# A nanobody against a Lachnospiraceae Hpt domain-containing protein

The starting design was a 119-residue nanobody (VHH) set against a largely helical face of an Hpt domain-containing protein from Lachnospiraceae. All structures were predicted, and the binding outcomes were computed from them rather than measured.

Target sequence: MTLQELYEKLGGNYEGILERFGKEERIQRFVLLFLKDDSYDLFLGEFEKQNISEAFRAIHTLKGVCMNLGFEALFAPVNEITEALRREDLQKGEEWKESLVSEYKRHIELIRKYERECHGC

Starting binder: QVQLVESGGGLVQAGGSLRLSCAASGSISSINEMGWYRQAPGKQRELVAAIISARMADYADSVKGRFTISRDNAKNTVYLQMNSLKPGDTAVYYCNLNAFRGGRSYDYWGQGTQVTVSS

Predicted complex (target, then binder):
């Protein structure tokens, strides 16, 4: 699977990210580093504890990562939760949680598949 | 427009440490990457480290394990902690901010700060 094919399956903005970073090698390194990002796990843990301040910091970090990597499909639920928690609206945040979990899992599974198929990563 | 101001360069003995800072000011897009490049005399400018977020940082192979990039988003400031410095690290170090705005990429550069590592 190529990096462009990965972005197509993710529903991401490959053309925009390529123009920004100039080289696929740089994009590839950051995409693989996403597998080590802990903002999603931190968000879920703090959100379950109803620690709004810490949950917001975590989801806001994940939003920045999604924007920088062109992960538009994952950005959508991340942004909704970010704005809900900015207003301290836990109920609205909960409404988007299932969509976030589904999209995040899908992204991680596809990126891990890409990593396994990438000889020289 | 974005302005970048570096500080923290200087002369240090091999094995020593330095910390570079770069403060960004002006109209900074929320979609941005900050980083450090270096250029030694007679060589091309090369990437040292770049950062999107605290856990999303990339490093040149030559500096992995010795250099750490970090970022304070509240201050729009990036830092480069340089440990176990070698004479081969001698260069002018440039701060870079890459911003993405309106479907276009914009690069901003600092004036550079000299790092000299003596043996």
């Amino acid at each position: 699977m190529t990096l462009q094919e990965l972005y197509e399956k993710l529903g991401g903005n490959y053309e925009g990210i390529l123009e920004r970073f100039g080289k696929e090698e740089r994009i590839q390194r950051f995409v693989l580093l996403f597998l080590k990002d802990d903002s999603y796990d931190l968000f879920l843990g703090e959100f379950e504890k109803q620690n709004i301040s810490e949950a917001f910091r975590a989801i806001h970090t994940l939003k920045g990562v999604c924007m920088n990597l062109g992960f538009e499909a994952l950005f959508a639920p991340v942004n909704e939760i970010t704005e809900a928690l900015r207003r301290e609206d836990l109920q609205k945040g909960e409404e988007w949680k299932e969509s976030l979990v589904s999209e995040y899992k899908r992204h991680i599974e596809l990126i891990r598949k890409y990593e396994r198929e990438c000889h020289g990563c | 427009q974005v302005q970048l101001v570096e500080s923290g360069g200087g002369l240090v003995q091999a094995g020593g440490s330095l910390r570079l800072s770069c403060a960004a000011s002006g109209s900074i897009s929320s979609i941005n990457e900050m980083g450090w490049y270096r250029q030694a005399p007679g060589k091309q400018r090369e990437l040292v480290a770049a950062i999107i977020s605290a856990r999303m940082a990339d490093y040149a192979d030559s500096v992995k394990g010795r250099f750490t990039i970090s970022r304070d988003n509240a201050k729009n400031t990036v830092y480069l902690q340089m440990n176990s410095l070698k004479p081969g690290d001698t260069a002018v170090y440039y701060c870079n901010l890459n911003a993405f705005r309106g479907g276009r990429s914009y690069d901003y550069w600092g004036q550079g700060t000299q790092v000299t590592v003596s043996s």

Numbering runs sequentially along each chain, without an antibody scheme. In the binder's CDR2, Ile52 and Met56 covered a mostly nonpolar patch around target Phe30, while binder Glu33, Arg55 and Asp58 formed salt bridges with target Arg26, Asp38 and Arg29, respectively. Binder Ile31 in CDR1 lay against target Met67 and Asn68, and CDR3 gathered around target Arg20. Each variant was built on and compared with the incumbent, the best design up to that point.

## p.Arg55Tyr + p.Ser105Ala

Binder Arg55 had paired with target Asp38, and binder Ser105 had rested on target Arg20. Against the target, this form was predicted to perform far worse than the incumbent. It could not be placed reliably. Tyrosine cannot replace arginine's charge, so losing the salt bridge was a plausible cause, though neither change was tested alone.

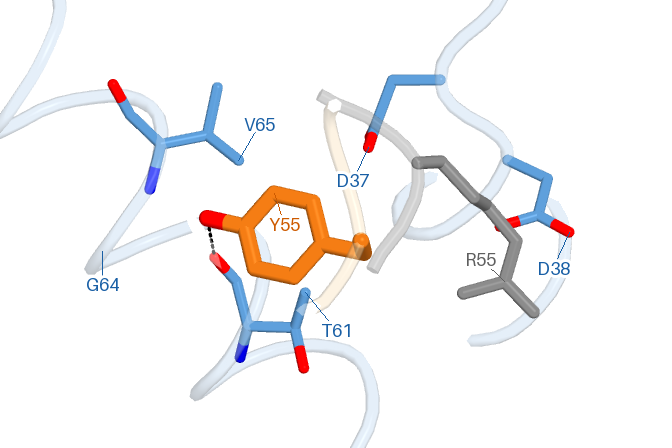
The p.Arg55Tyr change near target Asp37 and Asp38, with the old side chain gray, the new one orange and target residues blue. The close-ups each come from a single predicted structure, whose polar contacts are dashed; the text counts only contacts that most of the models share.

## p.Ile31Leu + p.Ser53Trp

Binder Ile31 had contacted target Met67 and Asn68, while binder Ser53 had only grazed target Asp37 and Val65. The variant showed a large loss of predicted affinity. No dependable pose emerged. Tryptophan may have been too bulky for the serine's space, a likelier problem than the conservative leucine change.

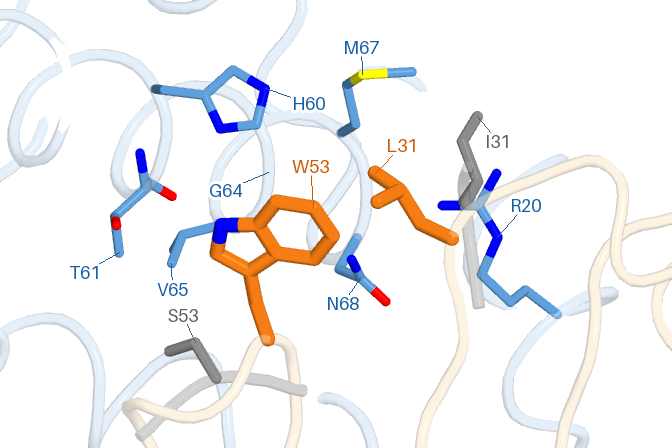
The p.Ile31Leu + p.Ser53Trp changes with target Val65, Met67 and Asn68.

## p.Glu33Tyr + p.Ile52Tyr

Both binder residues had touched target Phe30, with Glu33 also bridging to target Arg26 and Ile52 reaching target Asn68. The changes left a much weaker predicted binder. Its position was uncertain, perhaps because two aromatic rings crowded the center of the interface.

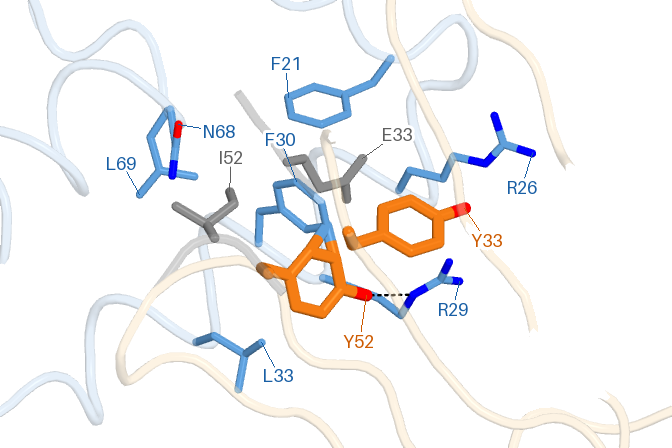
The p.Glu33Tyr + p.Ile52Tyr changes with target Arg26, Phe30 and Asn68.

## p.Ile52Asn + p.Ser53Gly

Binder Ile52 had sat against target Phe30 and Asn68, and its neighbor Ser53 had made little contact. When assessed, the variant was predicted to fall far short of the incumbent. It had no convincing placement. Asparagine probably gave up nonpolar packing, and glycine may also have loosened the loop.

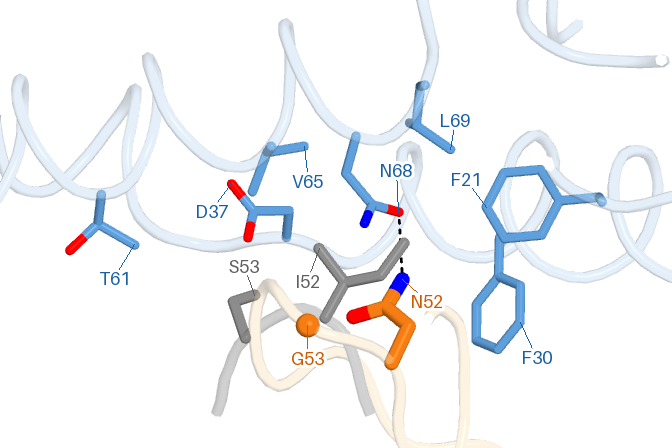
The p.Ile52Asn + p.Ser53Gly changes with target Phe30, Asp37 and Asn68.

## p.Ala57Gln + p.Phe100Gly

Binder Ala57 had skimmed target Phe30 and Leu33, and binder Phe100 had covered target Gly16 and Arg20. On balance, predicted binding was about the same, and the incumbent stayed. Gln57 remained peripheral, Gly100 only brushed target Met67, and binder Ile31 gained a backbone hydrogen bond to target Asn68. The ring at position 100 appeared dispensable, although rearranged contacts may have compensated.

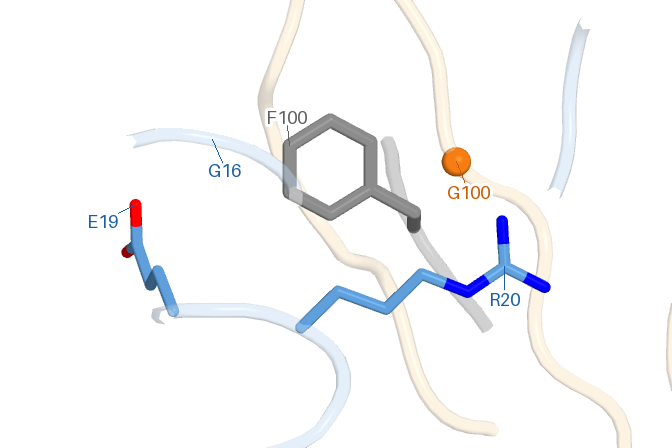
The p.Phe100Gly change with target Gly16, Glu19 and Arg20.

## p.Ser53Gln + p.Asn98Asp

Binder Ser53 had lightly touched target Asp37 and Val65, and binder Asn98 had hydrogen-bonded to target Arg20. The computed verdict was a large loss. With no reliable pose, the cause was unclear. Aspartate could in principle pair with arginine, so crowding at position 53 was one candidate.

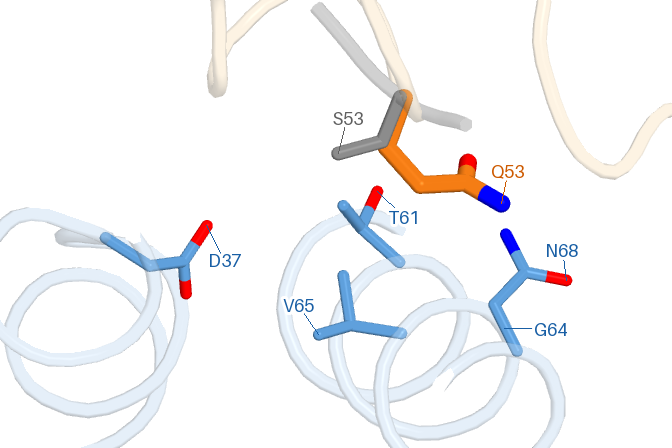
The p.Ser53Gln change with target Asp37, Thr61 and Val65.

## p.Asp58Tyr + p.Phe100Tyr

Binder Asp58 had formed a salt bridge with target Arg29 and touched target Phe30, while binder Phe100 had lain over target Gly16 and Arg20. This form was predicted to perform better against the target and became the incumbent.

In a shifted pose, Tyr58 lay against target Arg29 and Phe30, and Tyr100 contacted target Arg20 and hydrogen-bonded to target Glu19. Binder Asn32 gained hydrogen bonds to target Arg20, while binder Ile31 left target Met67 and Asn68. Aromatic packing may have made up for the salt bridge, but either tyrosine could have supplied the gain.

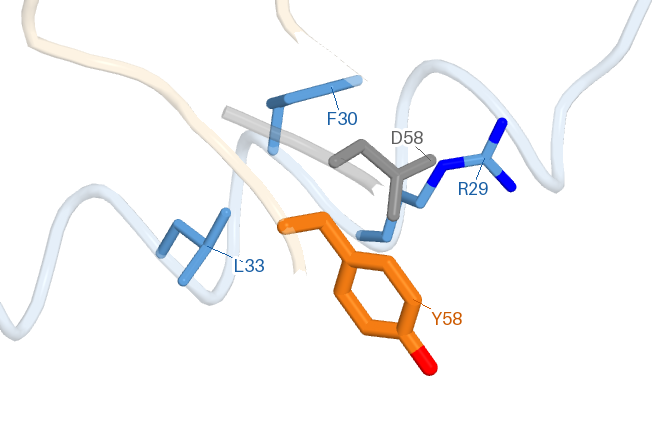
The p.Asp58Tyr change with target Arg29, Phe30 and Leu33.

## p.Glu33Arg + p.Ile52Ala

Binder Glu33 now bridged to target Arg26 and Arg29, and binder Ile52 still met target Phe30 and Asn68. The variant brought a steep drop in predicted affinity. Its pose was unresolved. The new arginine was probably repelled by the target's arginines, and alanine may have left a cavity.

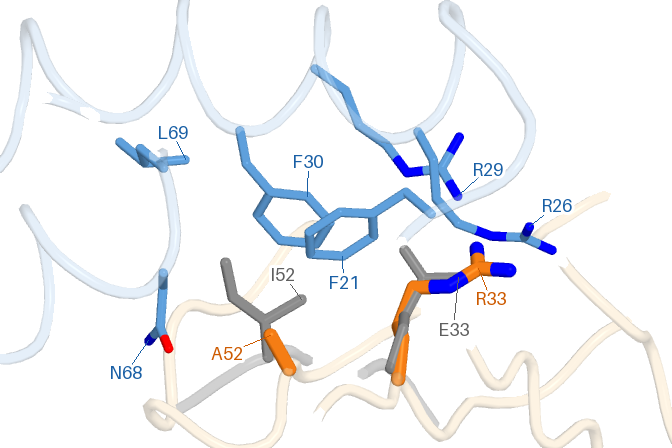
The p.Glu33Arg + p.Ile52Ala variant laid onto the earlier design's pose, with target Arg26, Arg29 and Phe30.

## p.Glu33Leu

Besides its salt bridges to target Arg26 and Arg29, binder Glu33 had leaned on target Phe30. The change made a stronger predicted binder and was carried forward.

The pose shifted again. Binder Leu33 met target Phe21, and the backbones of binder residues 31 and 33 hydrogen-bonded to target Asn68. Binder Leu47 and Ile52 reached target Arg26 and Val65, respectively, while binder Asn32 released target Arg20. A nonpolar side chain apparently suited the phenylalanines well enough to outweigh the salt bridges, possibly because burying a carboxylate means stripping away its water.

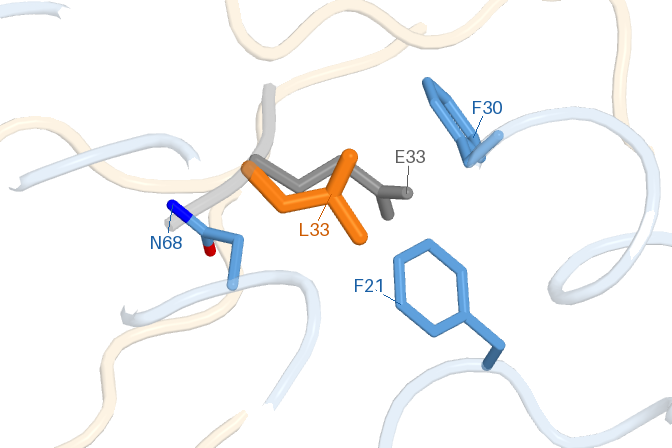
The p.Glu33Leu change with target Phe21, Phe30 and Asn68, the old binder laid onto the new pose.

## p.Ile31Met

Binder Ile31 had contacted target His60 and Thr61, with its backbone bonded to target Asn68. On assessment, the variant was predicted to perform like the incumbent and was not adopted. Met31 kept the backbone bond and the contact with target Thr61, though binder Ser53 lost a hydrogen bond to target Asp37. Side-chain shape seemed to matter little here.

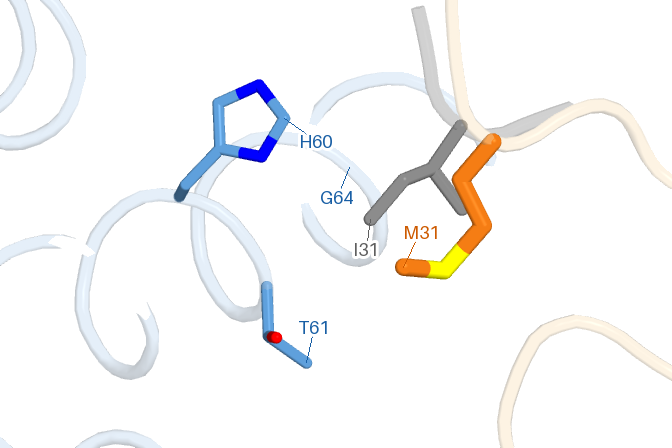
The p.Ile31Met change with target His60, Thr61 and Gly64.

## p.Ile52Val

Binder Ile52 had nestled among target Phe30, Val65 and Asn68. The upshot was poorer predicted binding. Valine touched the same residues, so the contacts alone did not explain the loss. Being one carbon smaller, it may have filled the space less snugly.

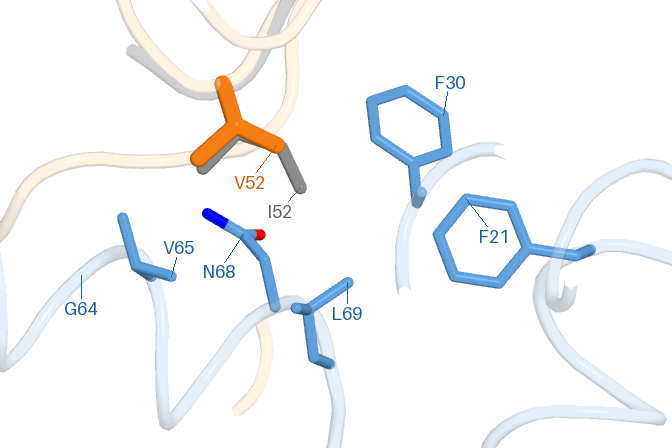
The p.Ile52Val change with target Phe30, Val65 and Asn68.

## p.Ile52Met + p.Tyr58Leu

Binder Ile52 had contacted target Phe30, Val65 and Asn68, and binder Tyr58 had covered target Arg29 and Phe30. The computed verdict was a gain, and both changes entered the incumbent.

Met52 kept those partners and added target Leu69, while Leu58 preserved the tyrosine's contacts. Binder Tyr37, in the framework, gained a hydrogen bond to target Arg26, and binder Leu33 lost its backbone bond to target Asn68. The longer, flexible methionine plausibly filled the patch better, though its effect was not separated from leucine's.

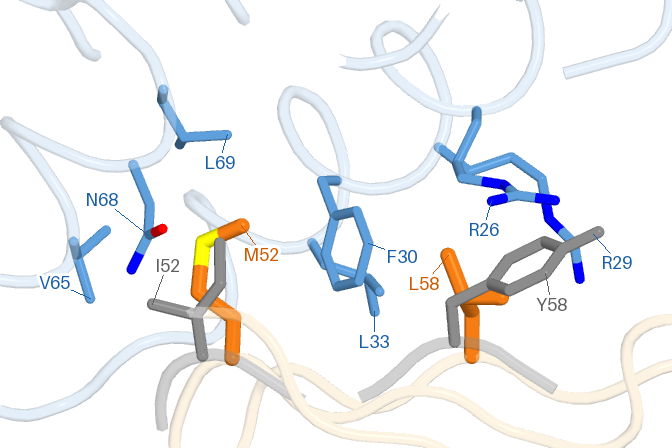
The p.Ile52Met + p.Tyr58Leu changes with target Arg29, Phe30, Val65 and Leu69.

## p.Met56Lys

Binder Met56 had lain among target Phe30, Leu33, Phe34, Asp37 and Val65. The lysine form was predicted to perform far worse than the incumbent. No trustworthy pose was found. Burying a charge in such nonpolar surroundings probably cost more than the nearby aspartate could repay.

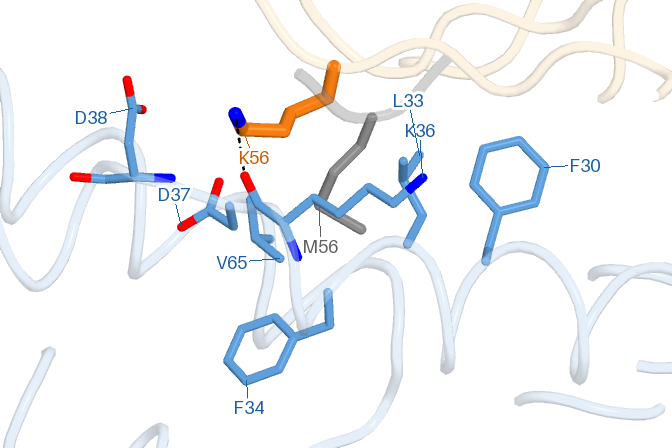
The p.Met56Lys change with target Phe30, Leu33, Phe34 and Asp37.

## p.Asn32Thr + p.Leu33Glu

The backbone of binder Asn32 had bonded to target Asn68, and binder Leu33 had touched target Phe21 and Phe30. This variant lost heavily in predicted affinity. Thr32 rested on target Met67 without the backbone bond, and Glu33 scarcely reached target Phe21 and Asn68. That fitted a preference for leucine over a charge at position 33, although threonine may have contributed.

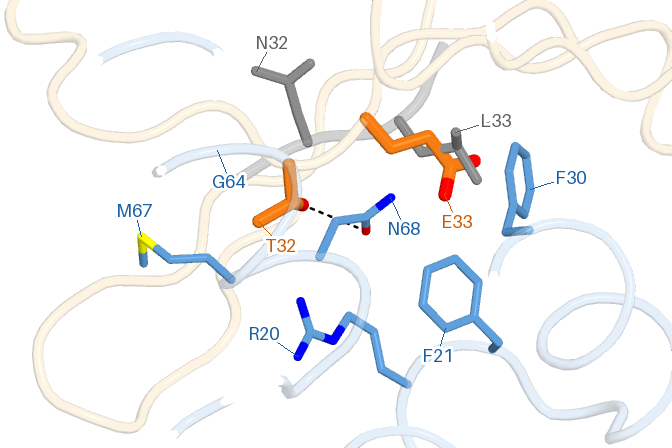
The p.Asn32Thr + p.Leu33Glu changes with target Phe21, Phe30, Met67 and Asn68.

## p.Ile31Leu + p.Tyr100Asp

Binder Ile31 had met target Met67 and Asn68, and binder Tyr100 had leaned on target Arg20. The changes left a roughly equal predicted binder and were not kept. Leu31 lay against target His60, Lys63 and Gly64 and made a backbone bond to target Asn68, while Asp100 hardly engaged target Arg20. Both positions seemed tolerant, which pointed to tryptophan as the problem in p.Ile31Leu + p.Ser53Trp.

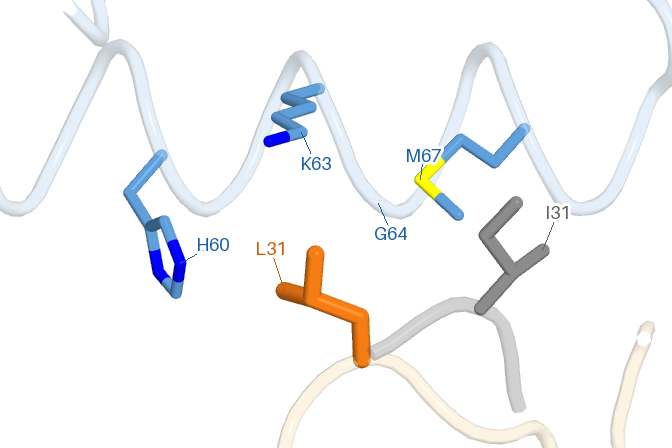
The p.Ile31Leu change with target His60, Lys63 and Gly64, the old binder laid onto the new pose.

## p.Ala57Phe

Binder Ala57 had made only glancing contact with target Leu33. Once assessed, the variant was predicted to underperform the incumbent by a wide margin. Phe57 merely brushed target Phe30 and Leu33. Binder Ser53 lost its hydrogen bond to target Asp37, but that had also happened with the neutral p.Ile31Met, so the contacts did not explain the drop. The ring may have strained CDR2.

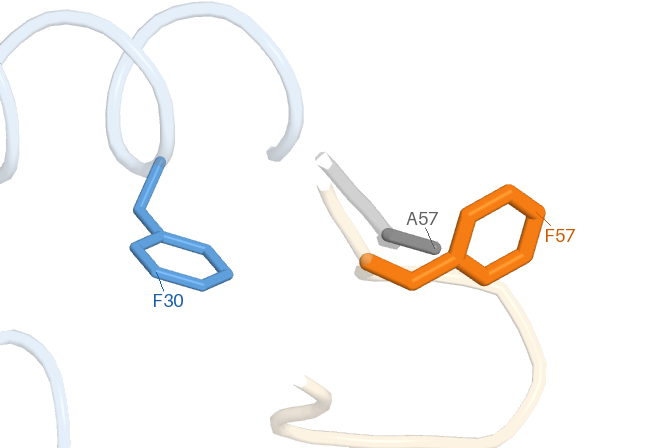
The p.Ala57Phe change with target Phe30.

## p.Ser30Arg + p.Met52Ala

Binder Ser30 had just reached target Met67, while binder Met52 had spanned target Phe30, Val65, Asn68 and Leu69. The net result was much poorer predicted binding. The variant could not be positioned with confidence. Alanine probably hollowed out the interface, in keeping with the valine result, though a cost from arginine could not be excluded.

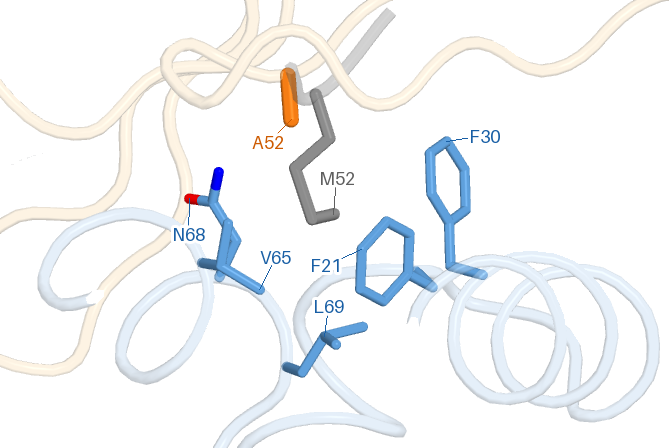
The p.Met52Ala change with target Phe30, Val65, Asn68 and Leu69.

## Final design: p.Glu33Leu + p.Ile52Met + p.Asp58Leu + p.Phe100Tyr

The best design overall was the incumbent established by p.Ile52Met + p.Tyr58Leu. It was predicted to bind far better than the start, with a confidently modelled interface.

Final binder: QVQLVESGGGLVQAGGSLRLSCAASGSISSINLMGWYRQAPGKQRELVAAIMSARMALYADSVKGRFTISRDNAKNTVYLQMNSLKPGDTAVYYCNLNAYRGGRSYDYWGQGTQVTVSS

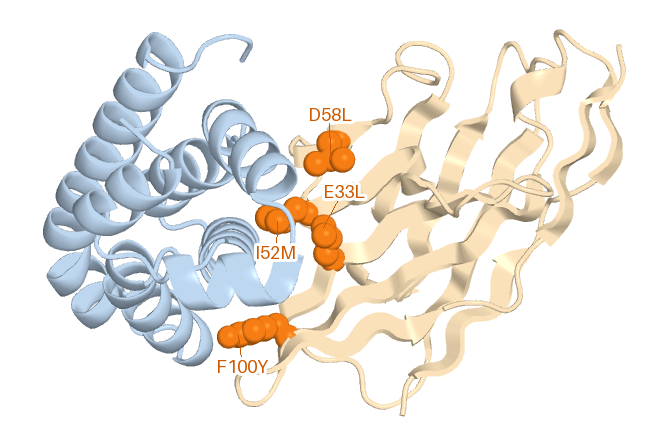
The whole final complex, with the target pale blue, the binder pale orange and side chains that differ from the start as orange spheres.

## What the predictions favored

The predictions favored aliphatic side chains around target Phe30: leucine at binder position 33, methionine at 52 and 56, and leucine at 58. The evidence was most direct for 33, 52 and 56, each of which was changed alone, although Met52 and Leu58 arrived together.

Polar contacts ringed this core. Binder Arg55 paired with target Asp38, and binder Ser53, Tyr37 and Asn98 hydrogen-bonded to target Asp37, Arg26 and Arg20, respectively. The binder's backbone also bonded to target Asn68 and Arg29. Binder positions 31 and 100 were more forgiving, with 31 accepting leucine or methionine and 100 accepting glycine or aspartate in paired changes.

The clearest things to avoid in the binder were a charge at 56, a smaller side chain at 52 and a bulky ring at 57. Paired changes also argued, less firmly, against a charge at 33, tyrosine at 33 or 52, asparagine at 52, and replacing Ser53 or Arg55. Overall, the predictions favored a snugly filled nonpolar patch, even at the price of salt bridges to target Arg26 and Arg29.